The target was SirA, the sporulation inhibitor of replication from Oceanobacillus, or possibly one domain of that protein, and the binder was a 71-residue minibinder.

Target sequence: MYEYTVFRMKEEFSWHYFHKSDILYRFIKHYQKECQQRPDLQMQYDYSTYPFPGTQFCKIVEEKLDKTMFSYETADFLRLYKNSTNIPLHISEKHLKFRCKTILEAEEILFPILREIDSTFFIIGENTAQYGWVSPVIRIREPKSGQVLYSYH

Starting binder sequence: MLEEIKEKLREVADDIDKVRKVFAENGFKSTYFNNPDGSSTFTGVKDDILIRLIKSKDGKVKVEVMKRKSN

Modelled complex:
């Protein structure tokens, strides 16, 4: 089982970092490791993200999925079911965490729900060096030069 | 139809913006992941069809099509 974390990114950071997602991945890993000691990392994270829309996510689950396809263990912990797949989800204000055997399982059940939300999501593996996007934004208005995040090169 | 999409994806595989555009133009919702082995996977989903464009670290490209069979 692999664990993943889903972040809701502001659109400008999605199109800016889509080609260089390794930079964003390293930033988030650094933030997760040191944010309590580094107020500047906390500020950069807050600047680049929106809160995870947990209320909207749960509303979509409850309205769109058959009642046999999900169950709540707590307000913040639910499971999604489809065929032989079982995906436990933990929802917080900052992100959503989930576990699955392969990312294709998430593509079958979880990512369709995320796509109902008009947002871009960045996803990282916590115990695997896998990272990527659901609903990446096409580059229409990227600034000509400059990064909006401070560099960690 | 699917073969035409597969051929277009192969043609633009080196440019992930163009891959994203090919998926969008054909009504596919997309995901894009970088994998631990240095490969990347661009996935497009539409209805019961899933298309995976897999680009290995050395630049080799593979296109897979999967269809959901159960109802």
């Amino acid at each position: 089982m692999y664990e993943y974390t889903v972040f809701r990114m502001k659109e400008e950071f999605s199109w800016h970092y889509f080609h260089k997602s390794d930079i964003l991945y390293r930033f988030i890993k650094h933030y997760q490791k040191e944010c309590q000691q580094r107020p500047d990392l906390q500020m950069q994270y807050d600047y680049s993200t929106y809160p995870f829309p947990g209320t909207q996510f749960c509303k979509i689950v409850e309205e769109k999925l058959d009642k046999t396809m999900f169950s709540y263990e707590t307000a913040d912990f639910l499971r999604l079911y489809k065929n032989s797949t079982n995906i436990p989800l933990h929802i917080s204000e900052k992100h959503l965490k989930f576990r699955c055997k392969t990312i294709l399982e998430a593509e079958e059940i979880l990512f369709p729900i995320l796509r109902e939300i008009d947002s871009t999501f960045f996803i990282i593996g916590e115990n695997t060096a896998q990272y990527g996007w659901v609903s990446p934004v096409i580059r229409i208005r990227e600034p000509k030069s400059g990064q909006v995040l401070y560099s960690y090169h | 139809m699917l073969e035409e999409i597969k051929e277009k994806l192969r043609e633009v595989a080196d440019d992930i913006d163009k891959v994203r555009k090919v998926f969008a133009e054909n009504g596919f919702k997309s995901t894009y992941f970088n994998n631990p082995d240095g490969s990347s996977t661009f996935t497009g989903v539409k209805d019961d069809i899933l298309i995976r464009l897999i680009k290995s670290k050395d630049g080799k490209v593979k296109v897979e099509v999967m269809k959901r069979k159960s109802n």

The site on SirA centred on a strand running from Tyr131 to Val134, flanked by loops and by helices bearing Phe18, Ile103, Glu107 and Phe111. The binder's first strand paired with it through backbone hydrogen bonds, while the binder's second helix lay against target Phe18 and His19.

All structures and binding effects described here, however plausible, were computed and not measured. Each mutant was compared with the parent, meaning the best design up to that point.

The first mutant, Pro36Ala, changed a loop residue just past the binder's first strand that rested on target Ala129 and Gln130. Predicted binding was greatly reduced. Alanine made no steady contact, suggesting that the proline ring supplied packing surface and perhaps held the loop in shape.

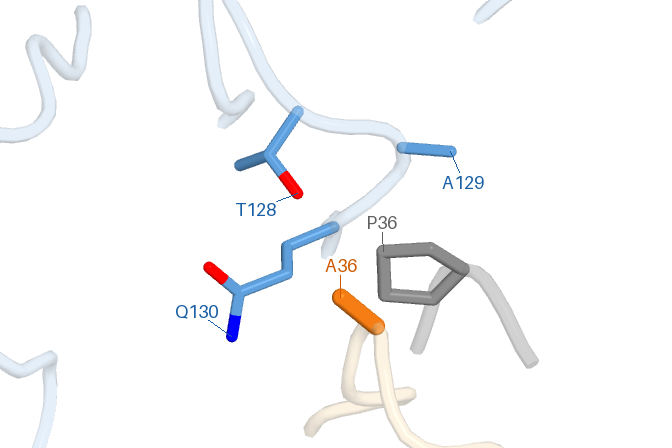
Pro36Ala beside target Thr128, Ala129 and Gln130, with the old side chain gray, the new one orange and target residues blue. Each close-up shows one of several predicted models, with close polar atoms joined by dashes; the text follows the consensus of the predictions, so the two can differ.

Phe33Asp replaced a first-strand ring that packed against target Ile103, Phe111, Ile123, Gln130, Tyr131 and Gly132. By the model, this mutant was far less likely to bind. It could not be placed on the target with confidence, probably because a short, charged side chain is costly to bury in a largely hydrophobic pocket.

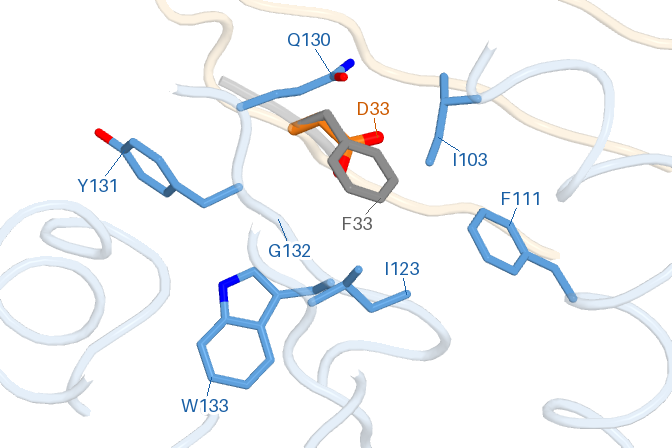
Phe33Asp, overlaid on the parent's pose, among target Ile103, Phe111, Ile123 and Tyr131.

In the binder's second helix, Ile16Thr altered a residue touching target Phe18 and His19. The mutation was predicted to weaken binding. Threonine kept Phe18 but lost His19, so the longer, nonpolar shape of isoleucine seemed better suited to spanning both rings.

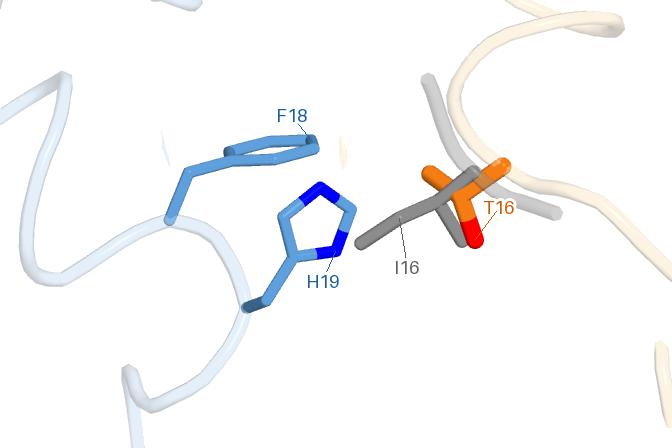
Ile16Thr next to target Phe18 and His19.

Asn34Gln lengthened a first-strand residue that packed on target Tyr131 and shared a backbone hydrogen bond with it. Predicted binding was essentially unchanged. Both interactions survived, as might be expected when the hydrogen bond belongs to the main chain and the side chain keeps its amide.

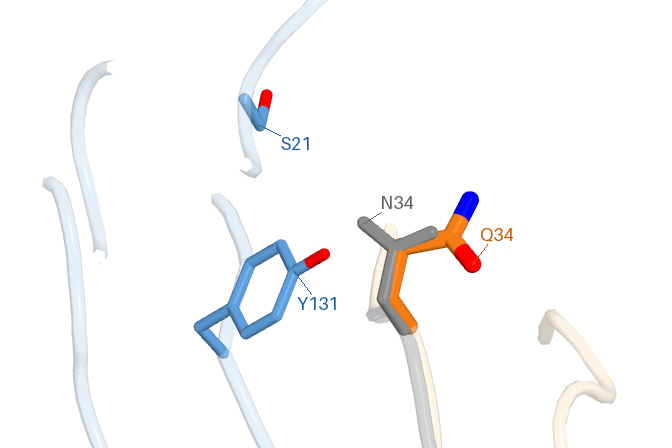
Asn34Gln with target Ser21 and Tyr131.

Thr31Trp/Asn34Met changed that same asparagine along with a first-strand threonine, which hydrogen-bonded to target Glu107 and packed on Phe111 and Val134. The pair was far inferior by the score. Met34 preserved the Tyr131 contacts. Trp31 reached target Arg115 but gave up the hydrogen bond, and binder Tyr32 lost target Phe18. A bulky ring disturbing the paired strands was a plausible cause, although neither mutation was tested alone.

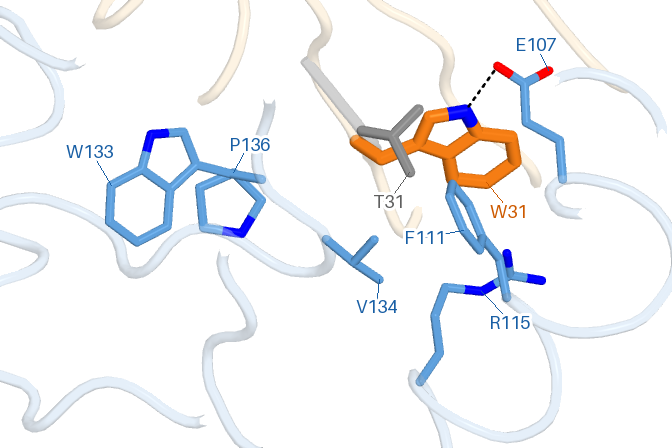
Thr31Trp among target Glu107, Phe111, Arg115 and Val134.

Ile16Tyr/Phe33Met altered both the helix contact with target Phe18 and His19 and the ring in the hydrophobic pocket. It was predicted to impair binding severely. Tyr16 missed His19, and Met33 no longer reached target Ile103, Phe111 or Ile123. Binder Ser30 also lost its backbone bond to target Ser135, and binder Phe42 lost Phe18. Either mutation could have contributed, but a flexible hydrophobic chain appeared to fill the pocket poorly.

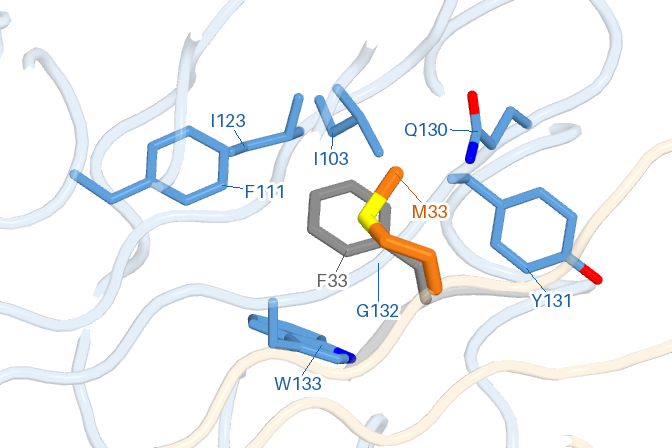
Phe33Met with target Ile103, Phe111, Ile123 and Tyr131.

Next came Phe33Lys/Asn34His, at the pocket residue and its neighbour on target Tyr131. The model made this mutant much less likely to bind. No reliable bound arrangement emerged. Given the aspartate result, a charge in the pocket was the natural suspect, though this mutant could not separate the two mutations.

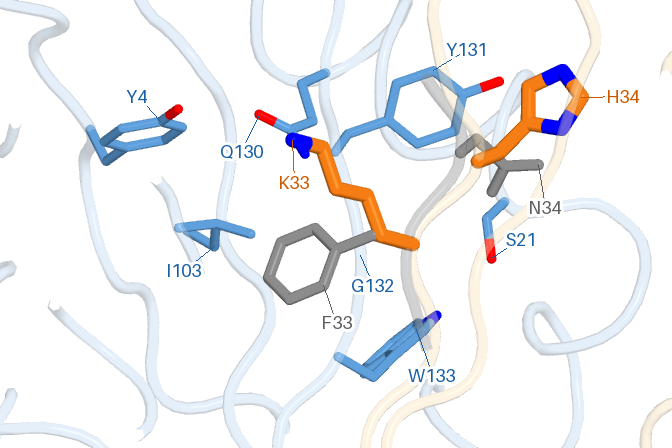
Phe33Lys/Asn34His, overlaid on the parent's pose, near target Ser21, Ile103 and Tyr131.

In Tyr32Trp/Arg52Trp, the tyrosine had packed on target Phe18 and made a backbone bond to Trp133, while the third-strand arginine had lain against target Leu104. Predicted binding fell sharply. The tryptophans retained these contacts, and Trp32 added packing on Trp133, but the binder lost its Ser30 bond to target Ser135 and its Phe42 contact with Phe18. The extra bulk may have shifted the binder at the expense of neighbouring interactions.

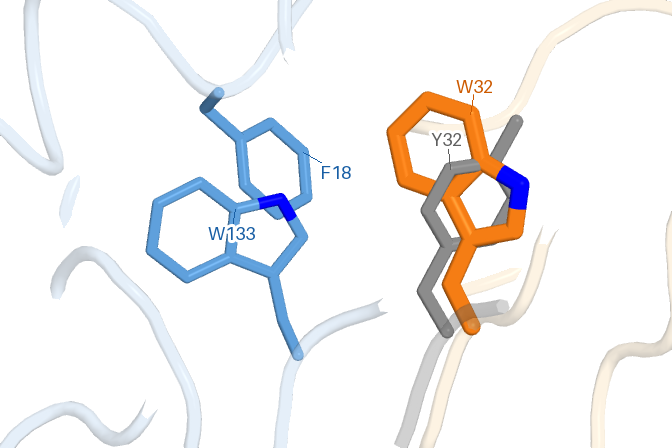
Tyr32Trp with target Phe18 and Trp133.

Phe33Trp/Arg52Gln enlarged the pocket ring and shortened the side chain on target Leu104. This mutant was markedly inferior by the score. Trp33 kept the pocket contacts and even hydrogen-bonded to target Glu107, whereas Gln52 only grazed Leu104 and binder Phe42 left target Phe18. Crowding in the pocket, weaker packing on Leu104, or both may have outweighed the new bond.

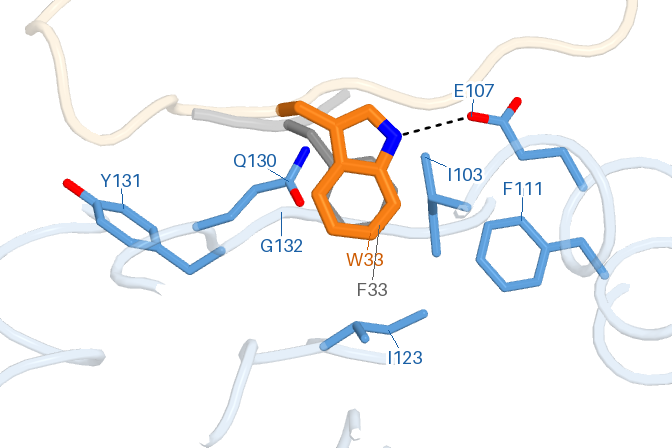
Phe33Trp among target Ile103, Glu107, Phe111 and Ile123.

Asn34His/Ser70Pro combined a mutation opposite target Tyr131 with one near the binder's C-terminus, where serine had no steady target contact. Predicted binding was improved, and this mutant became the parent. His34 kept the backbone bond and packing, and Pro70 stayed clear of the target, so the contacts did not explain the gain. A histidine ring might sit well against tyrosine, or proline might stiffen the tail, but neither could be credited alone.

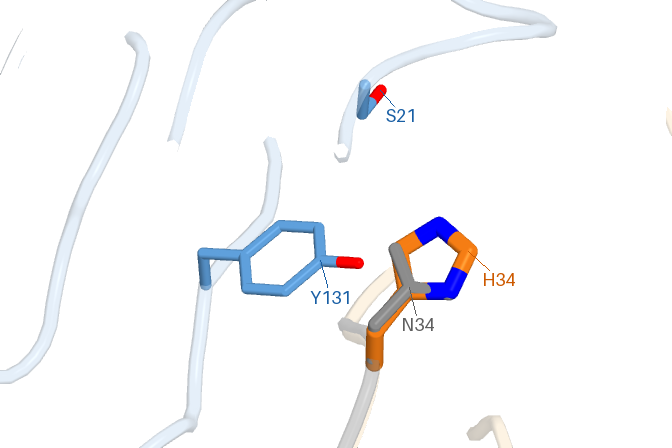
Asn34His with target Ser21 and Tyr131.

Met66Arg changed a residue in the binder's fourth strand that had no lasting contact with SirA. Predicted binding stayed about the same, and the parent was retained. Arginine merely brushed target Leu104, consistent with a position at the rim of the interface.

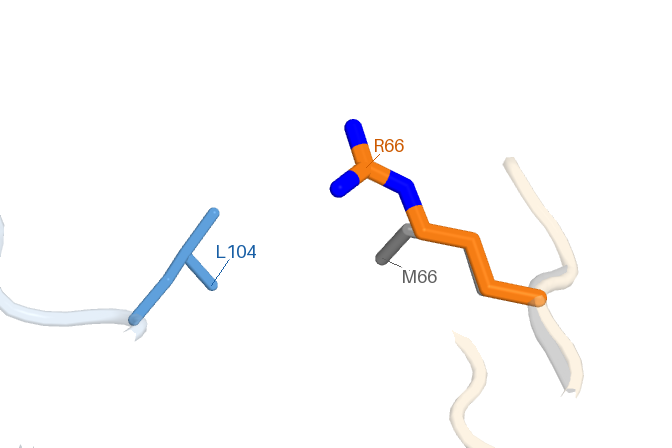
Met66Arg near target Leu104.

Ser30Glu/Phe33Tyr altered the residue whose backbone bonded to target Ser135 and added a hydroxyl to the pocket ring. The combination was predicted to weaken binding greatly. Glu30 kept the bond and touched target Pro136, but Tyr33 packed only on Ile103 and Gln130. Binder Asp17 also lost packing on target His19, as did binder Pro36 on Gln130. The hydroxyl may have kept the ring from seating, though a role for the glutamate was not excluded.

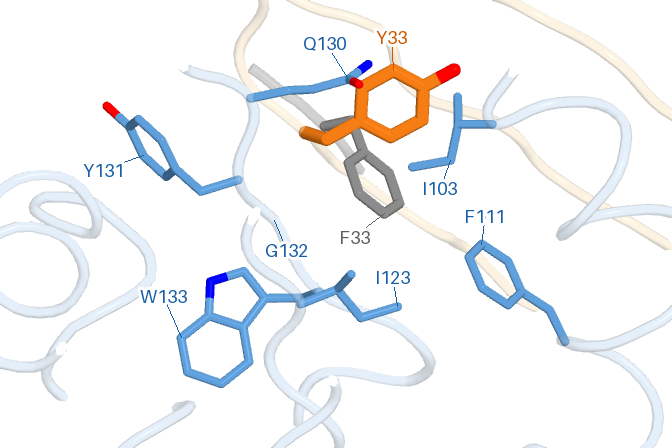
Phe33Tyr with target Ile103, Phe111, Ile123 and Gln130.

Arg20His shortened a second-helix side chain that, in this parent, packed on target Ile138. The mutant was less likely to bind, by the model. Histidine settled on target Phe18 and Pro136 instead, while binder Tyr32 and Phe42 both lost Phe18 and the bond from binder Ser30 to target Ser135 disappeared. The ring seemed to intrude on the packing around Phe18.

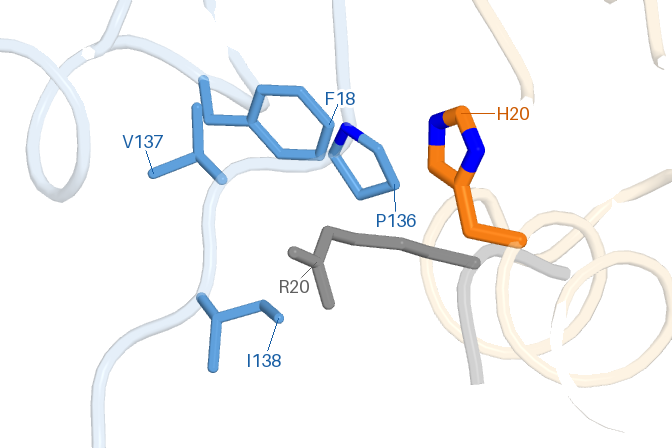
Arg20His among target Phe18, Pro136 and Ile138.

Phe33Lys returned to the ring that lay against target Ile103, Phe111 and Ile123, this time as a single mutation. Predicted binding was drastically reduced. Again the complex could not be modelled with confidence. Lysine alone could therefore account for the earlier Phe33Lys/Asn34His result, and the pocket appeared to reject charge of either sign.

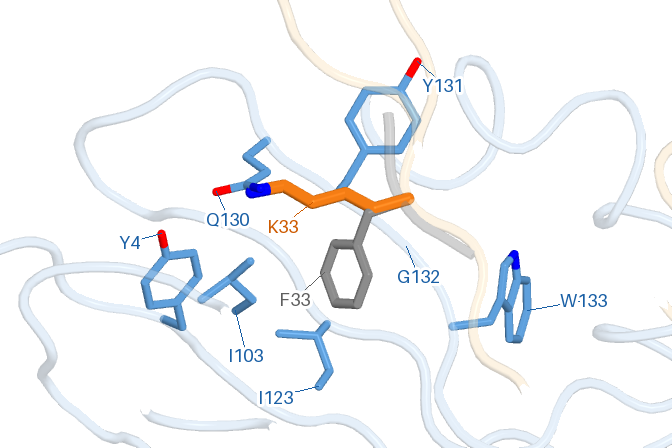
Phe33Lys, overlaid on the parent's pose, near target Ile103, Ile123 and Tyr131.

Arg20His/Arg68Lys changed the arginine on target Ile138 together with a loop arginine that just grazed target Glu107 and Glu108. It was inferior by the score. His20 made the same contacts as before, with the same losses elsewhere, and Lys68 lay near the like charge of target Lys82. The resemblance to the single mutant suggested that His20 was mainly responsible.

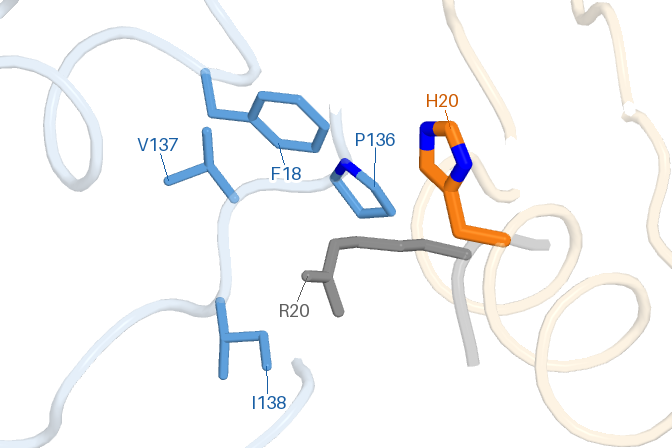
Arg20His with target Phe18, Pro136 and Ile138.

In Asn35Met/Thr43Lys, the first-strand asparagine had hydrogen-bonded to target Gln130 and the second-strand threonine had packed on target Glu107. The mutations were predicted to impair binding substantially. Lys43 formed a salt bridge with Glu107, but Met35 could only pack against Gln130. Binder Phe33 lost Gln130, and binder Val45 lost Glu107. The salt bridge apparently did not repay these losses, though the share of each mutation remained unknown.

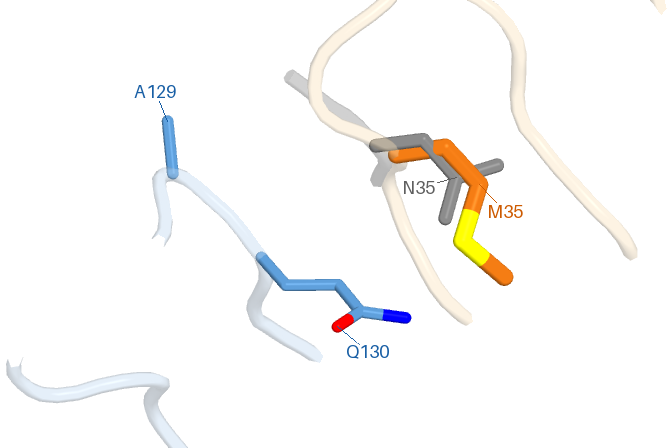
Asn35Met beside target Ala129 and Gln130.

Tyr32Asp removed the ring that packed on target Phe18 from a residue whose backbone paired with Trp133. Predicted binding was much reduced. Aspartate kept the backbone bond and touched Trp133, but lost Phe18, as did binder Phe42. Binder Ile16 and Asp17 stopped packing on target His19, with Asp17 now touching Phe18. Taken with the tryptophan mutant, this suggested that a ring of tyrosine's size organised the cluster around Phe18.

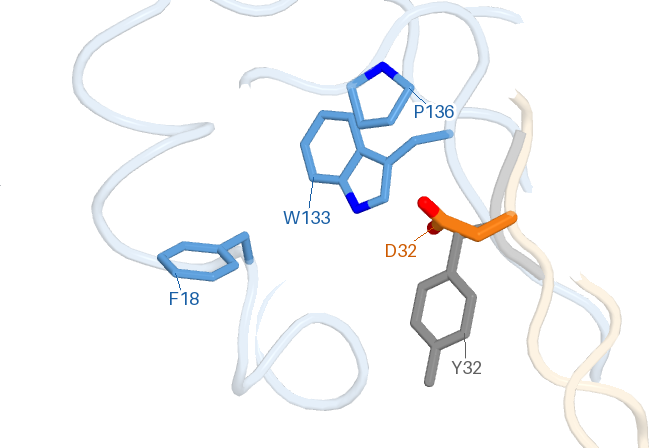
Tyr32Asp with target Phe18, Trp133 and Pro136.

Thr31Ser trimmed a methyl group from the residue that hydrogen-bonded to target Glu107 and packed on Phe111 and Val134. It was predicted to strengthen binding, and it was carried forward with His34 and Pro70. Serine preserved all those contacts, and the backbone of binder Ser30 gained a hydrogen bond to target Arg115, although binder Phe33 lost Gln130. The smaller side chain may have let the strand settle more comfortably while keeping its hydroxyl.

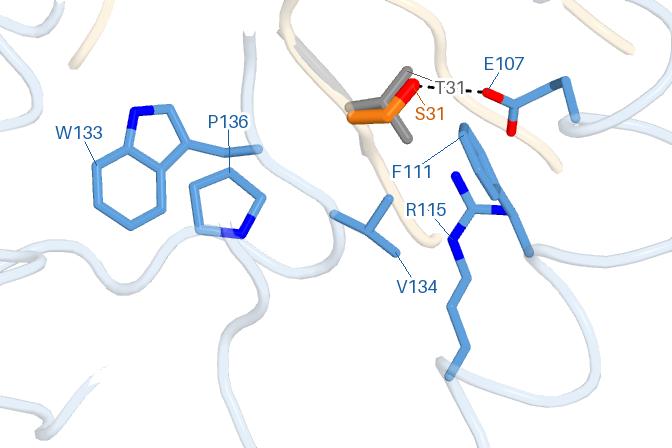
Thr31Ser among target Glu107, Phe111, Arg115 and Val134.

Asp17Arg/Phe33Tyr reversed the charge of a helix residue that hydrogen-bonded to and packed on target His19, and again gave the pocket ring a hydroxyl. By the model, the mutant was far less likely to bind. Arg17 kept the packing without the hydrogen bond, and Tyr33 again touched only target Ile103 and Gln130. New contacts appeared, including a bond from binder Ser31 to target Arg115, while binder Val45 and Met66 lost target Glu107 and Leu104, respectively. The recurring loss of pocket contacts implicated tyrosine, though it was never tested alone.

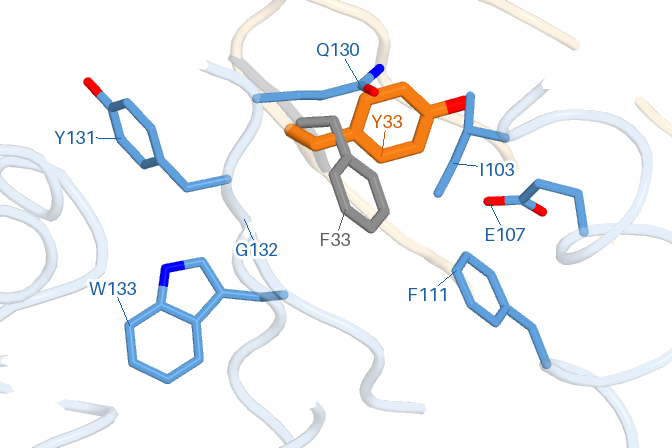
Phe33Tyr with target Ile103, Glu107, Phe111 and Gln130.

The best design overall was Thr31Ser/Asn34His/Ser70Pro. It had a confidently modelled interface and was far superior to the starting binder by the score.

Final binder sequence: MLEEIKEKLREVADDIDKVRKVFAENGFKSSYFHNPDGSSTFTGVKDDILIRLIKSKDGKVKVEVMKRKPN

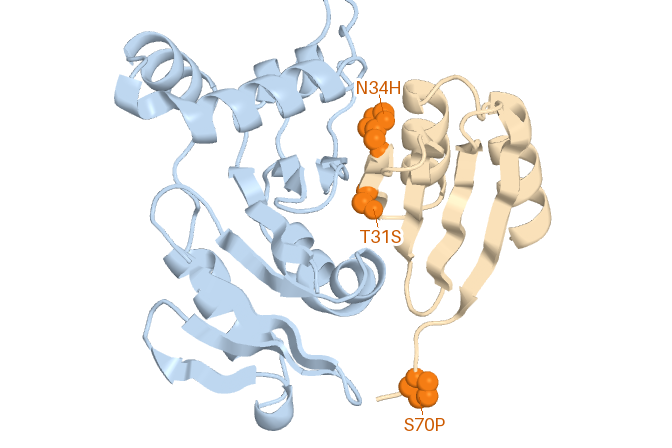
The final complex, with the target pale blue, the binder pale orange and the side chains that differ from the start shown as orange spheres.

For SirA, the predictions favored a binder strand paired with target Tyr131, Trp133 and Ser135 and anchored by phenylalanine at position 33, in the pocket formed by target Ile103, Phe111 and Ile123. Along that strand they favored a small hydroxyl side chain at 31 facing target Glu107, tyrosine at 32 against target Phe18, and asparagine at 35 followed by proline at 36 on the target's Gln130 loop. Position 34 accepted asparagine, glutamine or histidine. In the binder's helix, they favored isoleucine at 16 and probably aspartate at 17 beside target His19, with a long arginine at 20 reaching target Ile138.

The predictions argued most strongly against charge in the pocket, and no mutant lacking Phe33 came close to its parent. Removing the ring at 32 or 36 was also costly, as was every combination containing a new tryptophan. An added hydrogen bond or salt bridge was not enough when the surrounding fit suffered.